Student: How does a binder cover a site where aromatic and aliphatic side chains lie among charged ones, spread over helix, strand and loop? That is the problem posed by this bacterial nuclear transport factor 2 family protein.

The target sequence is: MKAEELAKAWIEGWNAGRPDEIPLAENFVHKSPFGEVRGRSKYLEWVKPLAAENVTDLRVQRLMGSDQEAVIHFIMMTPNGPVDCCDWVVCNDGQISAIHSFYDASGLDTSG

The starting nanobody is: EVQLVESGGGLVQAGGSLRLSCVASGIDLRYARLAWYRQPPGNERDWVATIAGFFTAHADSVKGRFTVSRDNAKNTLYLQMNSLEPEDTATYYCWDHLREIWGQGTLVTVSS

Modelled complex:
């Protein structure tokens, strides 16, 4: 699989509520405004409860890539409104080895 | 140094309510992946609820009764516990997934 196809599989897996079906490498690294998570198993432990309780709606806008890397721009629909996101996807041997997710988290202020 | 300090535990009658607090220092809660766990007497720690970004998730045993939330201005994570049952008796812990840091815990005792 080329990186563009894997980037689509990344979005589709999340939208299906099945992040464990995404072809992630064993040594997968996820980096985001929340920090860095190393390892497929550790990442999935984190995200599976969220995927189970929330309806994920990621709307692809643009996708560009090469054989080994892709960048996918999508809108994440959240309870607080839409969020522009950009994921840099790195692939190796037909699996995603890294995601670097960029987005504006300023809408997270829900002070009481 | 990152620290998590829980408070708000105590003795409450069945059917009552409590709100637990976890004050975080050394991190920005907007960018943290935090969870509540609980340890009933003589048992292992069980996951209760997670908050990450714009989304929350709750264990099936507490859905509809417990709600996780945060106040970014106070850098505080909350667990609102309603319709408490004797089986909710436990020490409740705040957990930072990325840094693998536990708070010291706060005891909740629910009497019949």
């Amino acid at each position: 699989m080329k990186a563009e196809e894997l980037a689509k599989a990344w979005i589709e897996g999340w939208n299906a509520g099945r992040p464990d079906e995404i072809p992630l490498a064993e040594n997968f690294v996820h980096k985001s405004p929340f920090g860095e998570v190393r390892g497929r198993s550790k990442y999935l432990e984190w995200v599976k409860p969220l995927a189970a309780e929330n309806v994920t709606d990621l709307r692809v806008q643009r996708l560009m890539g090469s054989d080994q890397e892709a960048v996918i721009h999508f809108i994440m629909m959240t309870p607080n409104g839409p969020v522009d996101c950009c994921d840099w996807v790195v692939c190796n041997d037909g699996q995603i080895s890294a995601i670097h997710s960029f987005y504006d988290a300023s809408g997270l202020d829900t002070s009481g | 140094e990152v620290q998590l300090v829980e408070s708000g535990g105590g003795l409450v009658q069945a059917g009552g309510s409590l709100r637990l607090s976890c004050v975080a220092s050394g991190i920005d809660l907007r960018y943290a992946r935090l969870a509540w766990y609980r340890q009933p007497p003589g048992n292992e720690r069980d996951w209760v609820a997670t908050i990450a970004g714009f989304f929350t998730a709750h264990a099936d045993s507490v859905k509809g009764r417990f709600t996780v939330s945060r106040d970014n201005a106070k850098n505080t994570l909350y667990l609102q516990m309603n319709s408490l049952e004797p089986e909710d008796t436990a020490t409740y812990y705040c957990w930072d997934h990325l840094r693998e840091i536990w708070g010291q815990g706060t005891l909740v005792t629910v009497s019949s």

Tutor: It has to bury nonpolar surface without leaving polar groups unpartnered. None of these binders has been made or assayed, so every structure and outcome is a prediction. Numbering runs sequentially along each chain, with no antibody scheme. Each round alters the template, the best binder so far, which begins as your nanobody.

Student: What happens with T to Y at position 50 and G to L at position 53, in CDR2?

Tutor: Computed binding goes down. Both positions previously only grazed the target. Now the tyrosine meets target W46 and L50, and the leucine target F34 and Y103, but binder F54 and F55 lose some of their packing. The added bulk may displace the loop.

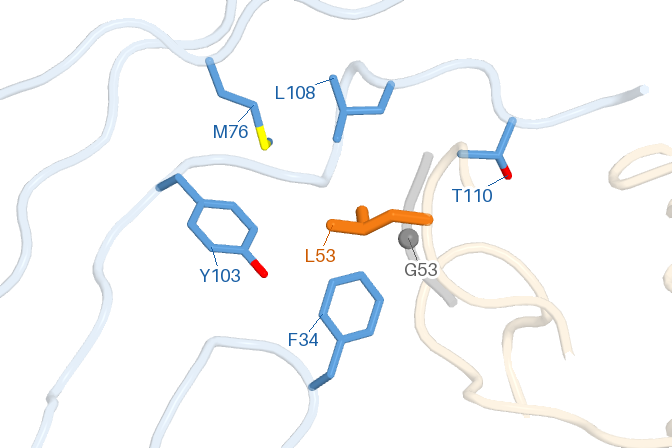
G to L at position 53 near target F34 and Y103, with the old side chain gray, the new one orange and target residues blue. Each close-up shows one of several predicted models, with close polar atoms joined by dashes; the discussion ignores those that don't recur across predictions.

Student: And R to Q at position 33 in CDR1, with T to N at position 56 in CDR2?

Tutor: That pair lowers computed binding. The glutamine keeps the arginine's packing on target W46, adds a hydrogen bond to it and reaches target F34. Position 56 retains its backbone bond to target N54. Binder F54 leaves target G107, but the contacts hardly explain the decline.

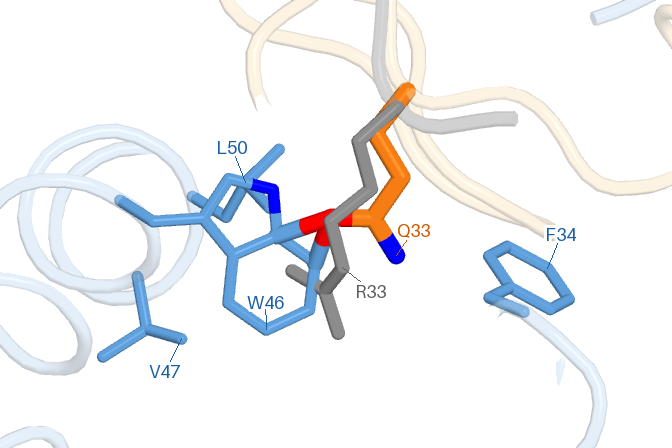
R to Q at position 33, beside target F34 and W46.

Student: What about T to V at position 56 and A to V at position 57?

Tutor: Computed binding goes down sharply, and the binder cannot be placed reliably. Binder T56 had a backbone hydrogen bond to target N54, while binder A57 lay against target P49, L50 and E53. A branched valine may not fit there, though either replacement could be responsible.

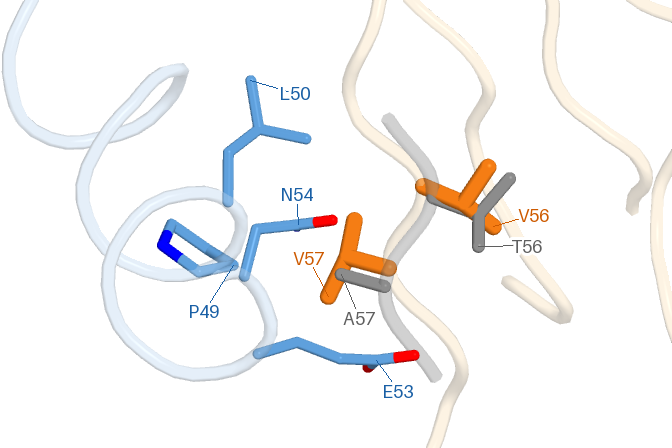
T to V at position 56 and A to V at position 57, with target P49, L50, E53 and N54.

Student: What does L to I at position 98 do in CDR3?

Tutor: Computed binding stays about level. Both isomers only brush target F34, E36 and V37, so moving the branch probably matters little. The template keeps leucine.

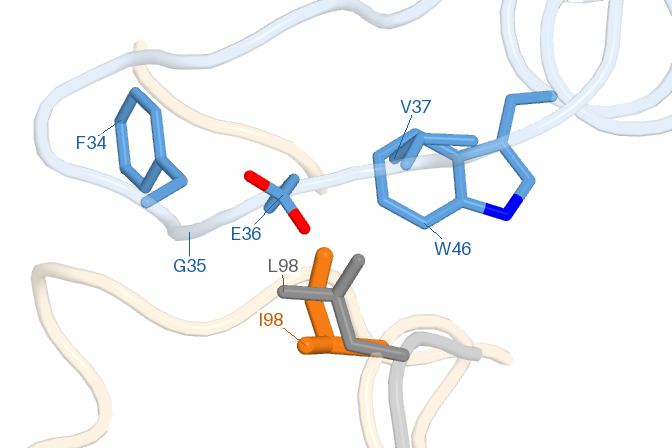
L to I at position 98, near target F34, E36 and V37.

Student: How about Y to R at position 31 with H to F at position 97?

Tutor: Computed binding goes up, and both enter the template. The arginine keeps the tyrosine's contact with target P33 but not A105. The phenylalanine gives up the histidine's hydrogen bond to target W46, yet packs against target V37, K42 and W46. A nonpolar ring plausibly suits that patch, including the lysine's hydrocarbon stem, but the credit can't be divided.

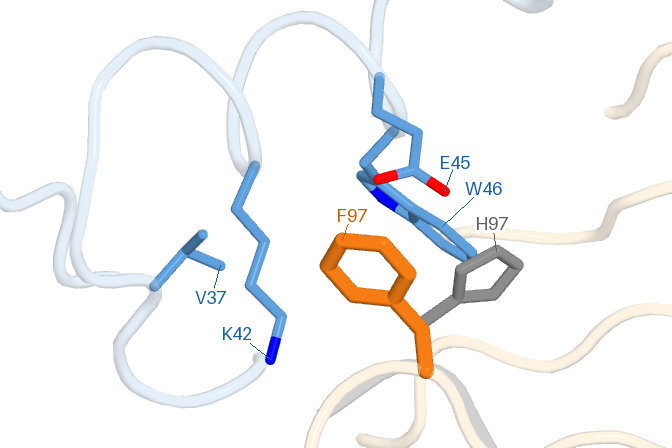
H to F at position 97, among target V37, K42, E45 and W46.

Student: What comes of F to I at position 55?

Tutor: It brings computed binding down. The ring touched target N54, M76, T78 and P79, whereas isoleucine touches target L50 and N54. Binder F54 also loses target M76 and V83, suggesting that these neighbours position each other.

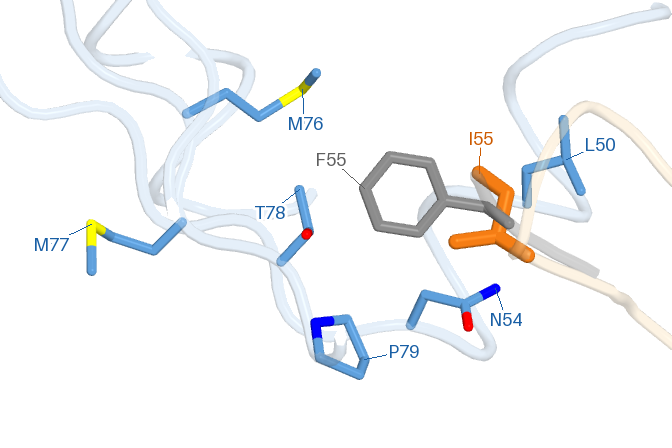
F to I at position 55, with target L50, N54, M76, T78 and P79.

Student: And A to G at position 32 with F to W at position 97?

Tutor: Computed binding falls. Position 32 still just skims target F34, and tryptophan covers the same target V37, K42 and W46 as phenylalanine. The contacts offer no clear cause, although glycine could loosen CDR1.

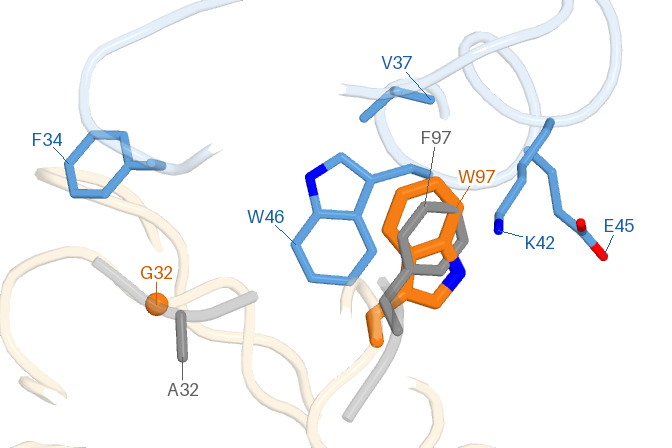
F to W at position 97 and A to G at position 32, with target F34, V37, K42 and W46.

Student: What about R to K at position 31 and F to Y at position 55?

Tutor: Down goes computed binding. Lysine lacks the arginine's packing on target P33, and tyrosine keeps target N54 and P79 but loses M76 and T78. Binder R30's salt bridge to target D109 disappears too. Even conservative replacements can rearrange their surroundings.

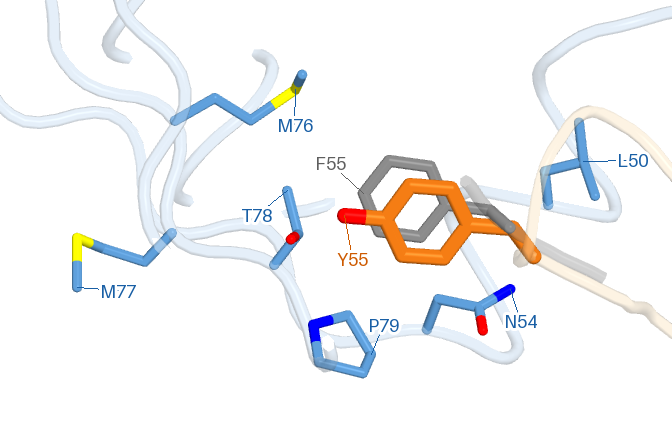
F to Y at position 55, near target N54, M76, T78 and P79.

Student: Suppose we make F to I at both positions 54 and 55?

Tutor: Computed binding goes up, and the template takes both. Binder F54 reached widely, including target M76, V83 and Y103, while I54 settles on target P79, N80 and L108. Binder I55 again meets target L50 and N54. Meanwhile binder R31 gains a salt bridge to target D109 and a hydrogen bond to the backbone of target A105. Since I55 alone was unfavorable, its effect seems to depend on its neighbour. The smaller pair may let the binder seat differently.

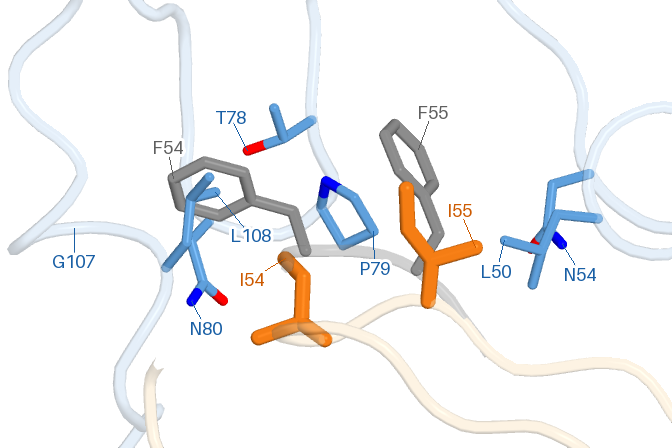
F to I at positions 54 and 55, with target L50, N54, P79, N80 and L108.

Student: How do R to H at position 31 and I to K at position 55 fare?

Tutor: Computed binding drops steeply. Histidine, shorter and mostly neutral, loses the arginine's bonds to target A105 and D109. Lysine keeps target N54 but leaves the nonpolar target L50. Binder R70 also loses its hydrogen bonds to the target backbone. Both replacements could contribute.

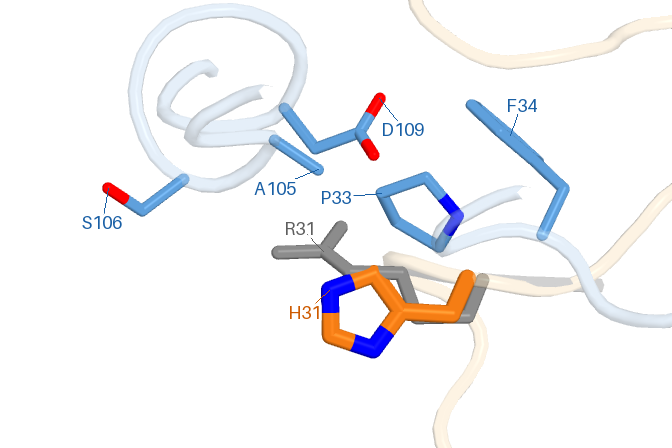
R to H at position 31, near target P33, A105 and D109.

Student: What does A to H at position 52 do in CDR2?

Tutor: It raises computed binding and joins the template. Alanine packed only against target W46. Histidine reaches target F34, W46 and L50 and hydrogen bonds to W46, so it probably fills space that a methyl group left open.

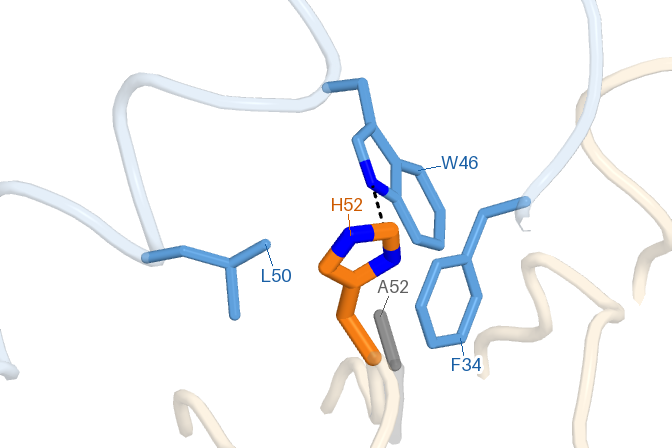
A to H at position 52, among target F34, W46 and L50.

Student: And R to K at position 30 with A to Y at position 57?

Tutor: Computed binding goes down a long way, with no trustworthy placement of the binder. Binder R30 had a salt bridge to target D109, and binder A57 sat against target P49, L50 and E53. Lysine keeps the charge, so I suspect crowding at position 57, as with valine, but neither case isolates it.

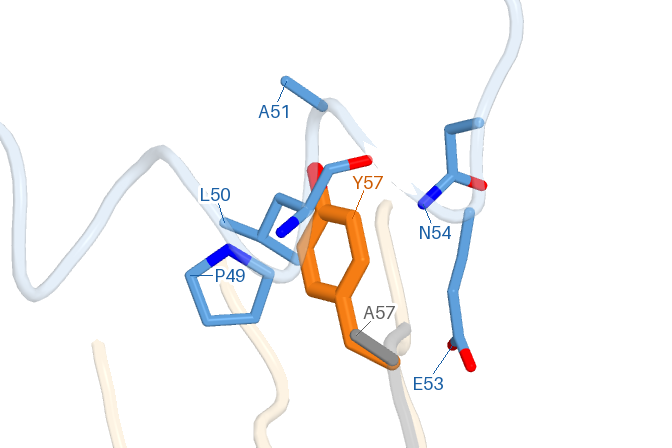
A to Y at position 57 near target P49, L50 and E53, with the variant laid onto the earlier design's pose.

Student: What about R to F at position 31 and R to L at position 33?

Tutor: There is a large fall in computed binding. Phenylalanine touches target A105 but cannot bridge to target D109. Leucine packs against target F34 and W46 but loses the arginine's hydrogen bond to the F34 backbone. Binder R30's salt bridge goes as well. Nonpolar contact apparently fails to replace this polar network.

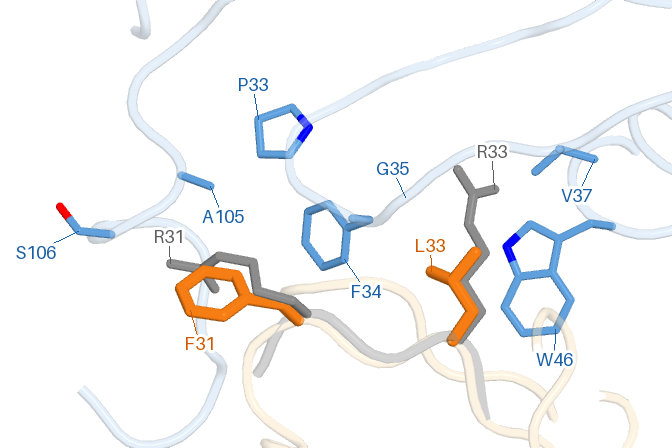
R to F at position 31 and R to L at position 33, with target P33, F34, W46 and A105.

Student: What happens with T to W at position 50?

Tutor: Computed binding goes down heavily. In this template threonine packs against target W46 and L50, and tryptophan trades L50 for P49. Binder R30 loses its salt bridge, and binder R31 its hold on target P33 and the A105 backbone. The large ring may shift the whole binder, consistent with the earlier tyrosine.

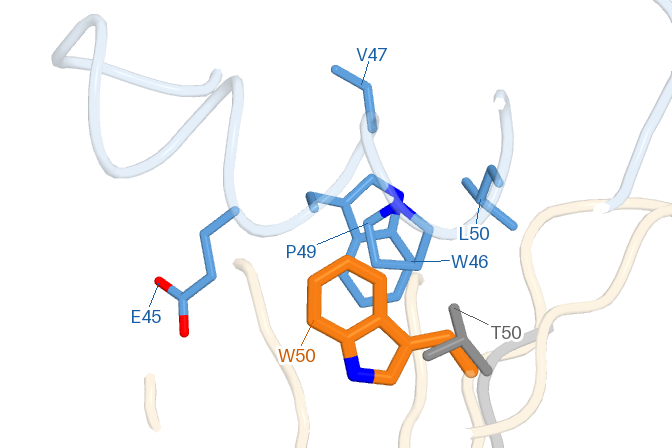
T to W at position 50, beside target W46, P49 and L50.

Student: And L to M at position 34 with F to Y at position 97?

Tutor: Computed binding declines. Position 34 scarcely reaches target W46 either way. Tyrosine gains a hydrogen bond to the backbone of target K42 but loses target E45, and binder R30 and R31 lose contacts. The new bond may come at the cost of fit elsewhere.

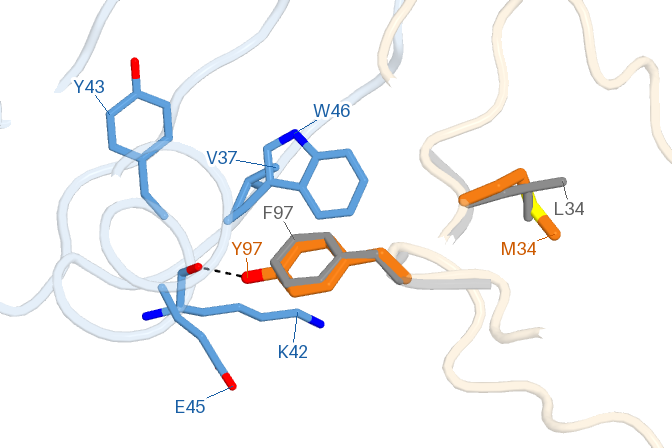
F to Y at position 97 and L to M at position 34, with target V37, K42, E45 and W46.

Student: How about G to R at position 53 and I to L at position 55?

Tutor: They send computed binding far down. Arginine presses against target F34, M76 and L108, putting a charge in greasy surroundings that glycine hardly touched. Leucine loses target L50, and the hydrogen bonds from binder R31 to target A105 and binder H52 to target W46 vanish. Crowding at position 53 would also fit the first round.

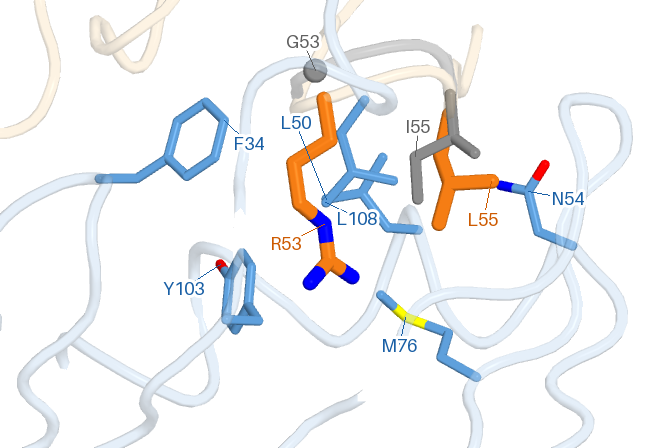
G to R at position 53 and I to L at position 55, with target F34, L50, N54, M76 and L108.

Student: What does H to M at position 52 do?

Tutor: Computed binding is essentially unchanged, and histidine stays. Methionine still packs against target F34 and W46, without the L50 contact or the hydrogen bond. Filling this space therefore seems to matter more than that bond.

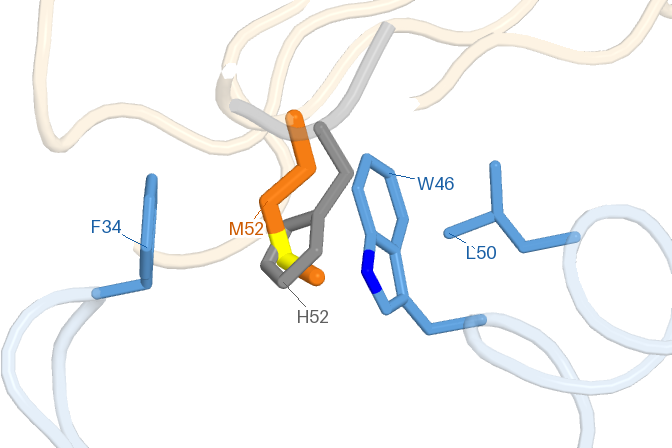
H to M at position 52, among target F34, W46 and L50.

Student: And R to I at position 31 together with H to M at position 52?

Tutor: Computed binding goes down greatly. Methionine covers target F34, W46 and L50, while isoleucine touches target F34 and loses the arginine's links to target P33, A105 and D109. Methionine alone made little difference, which points to the missing arginine.

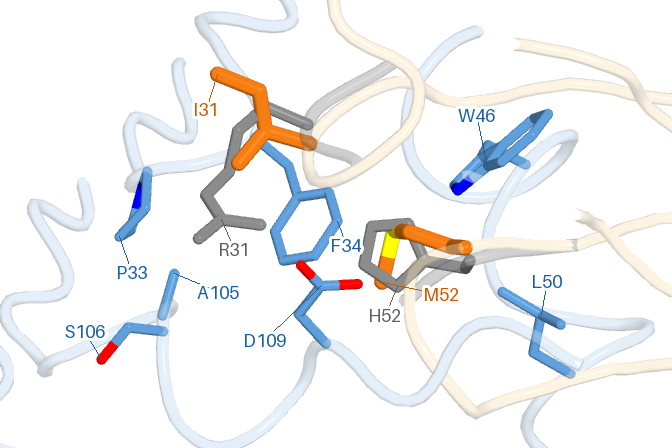
R to I at position 31 and H to M at position 52, with target P33, F34, W46, A105 and D109.

Student: What about I to L at position 55 with L to P at position 98?

Tutor: Computed binding goes down. Leucine at position 55 again keeps target N54 but misses L50. Position 98 exchanges packing on target G35 for a backbone hydrogen bond to target K42, and binder F97 leaves target E45. Proline may reshape CDR3, but the two effects can't be separated.

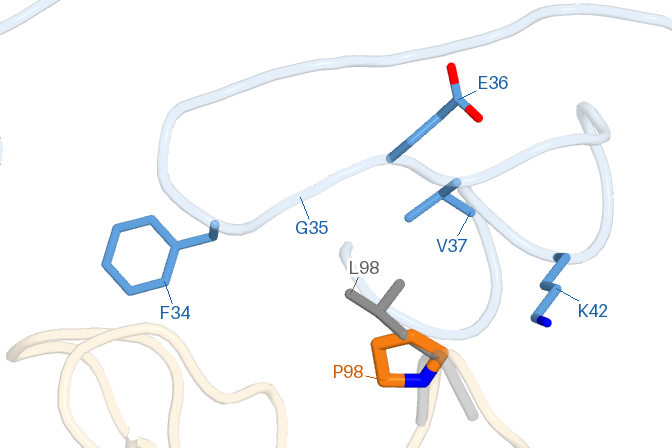
L to P at position 98, near target G35 and K42.

Student: Which design comes out best overall?

Tutor: The template carrying R31, H52, I54, I55 and F97. Its computed binding is far above the starting nanobody's, and its interface is confidently modelled.

Its sequence is: EVQLVESGGGLVQAGGSLRLSCVASGIDLRRARLAWYRQPPGNERDWVATIHGIITAHADSVKGRFTVSRDNAKNTLYLQMNSLEPEDTATYYCWDFLREIWGQGTLVTVSS

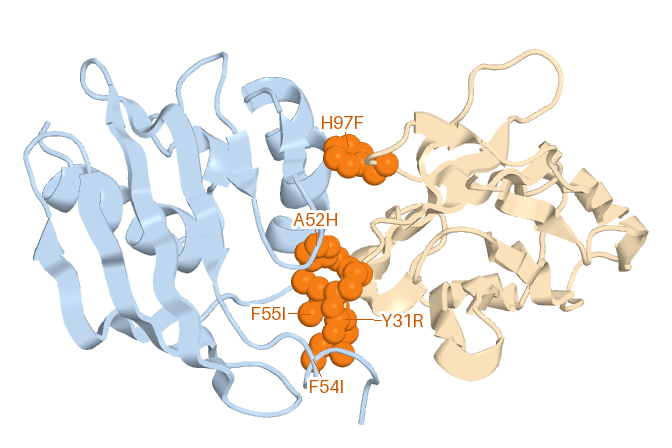
The whole final complex, with the target pale blue, the binder pale orange and side chains that differ from the start as orange spheres.

Student: So what does this target want from a binder?

Tutor: The predictions favor nonpolar packing around target W46, bordered by polar partners. Binder position 52 suits histidine or methionine against target F34 and W46, and position 97 suits phenylalanine over target V37, K42 and W46. Isoleucines at binder positions 54 and 55 are favored as a pair, reaching target L108 and L50.

At the edges, they favor arginine at binder position 31 for target A105 and D109. The best model also joins binder R30 to target D109, binder R33 to the target F34 backbone, binder K63 to target E53 and binder E100 to target K42.

They argue against losing binder R31, bulk at position 50 and, less certainly, anything larger than glycine at 53 or alanine at 57. A new contact is no predicted gain if it costs the others their fit.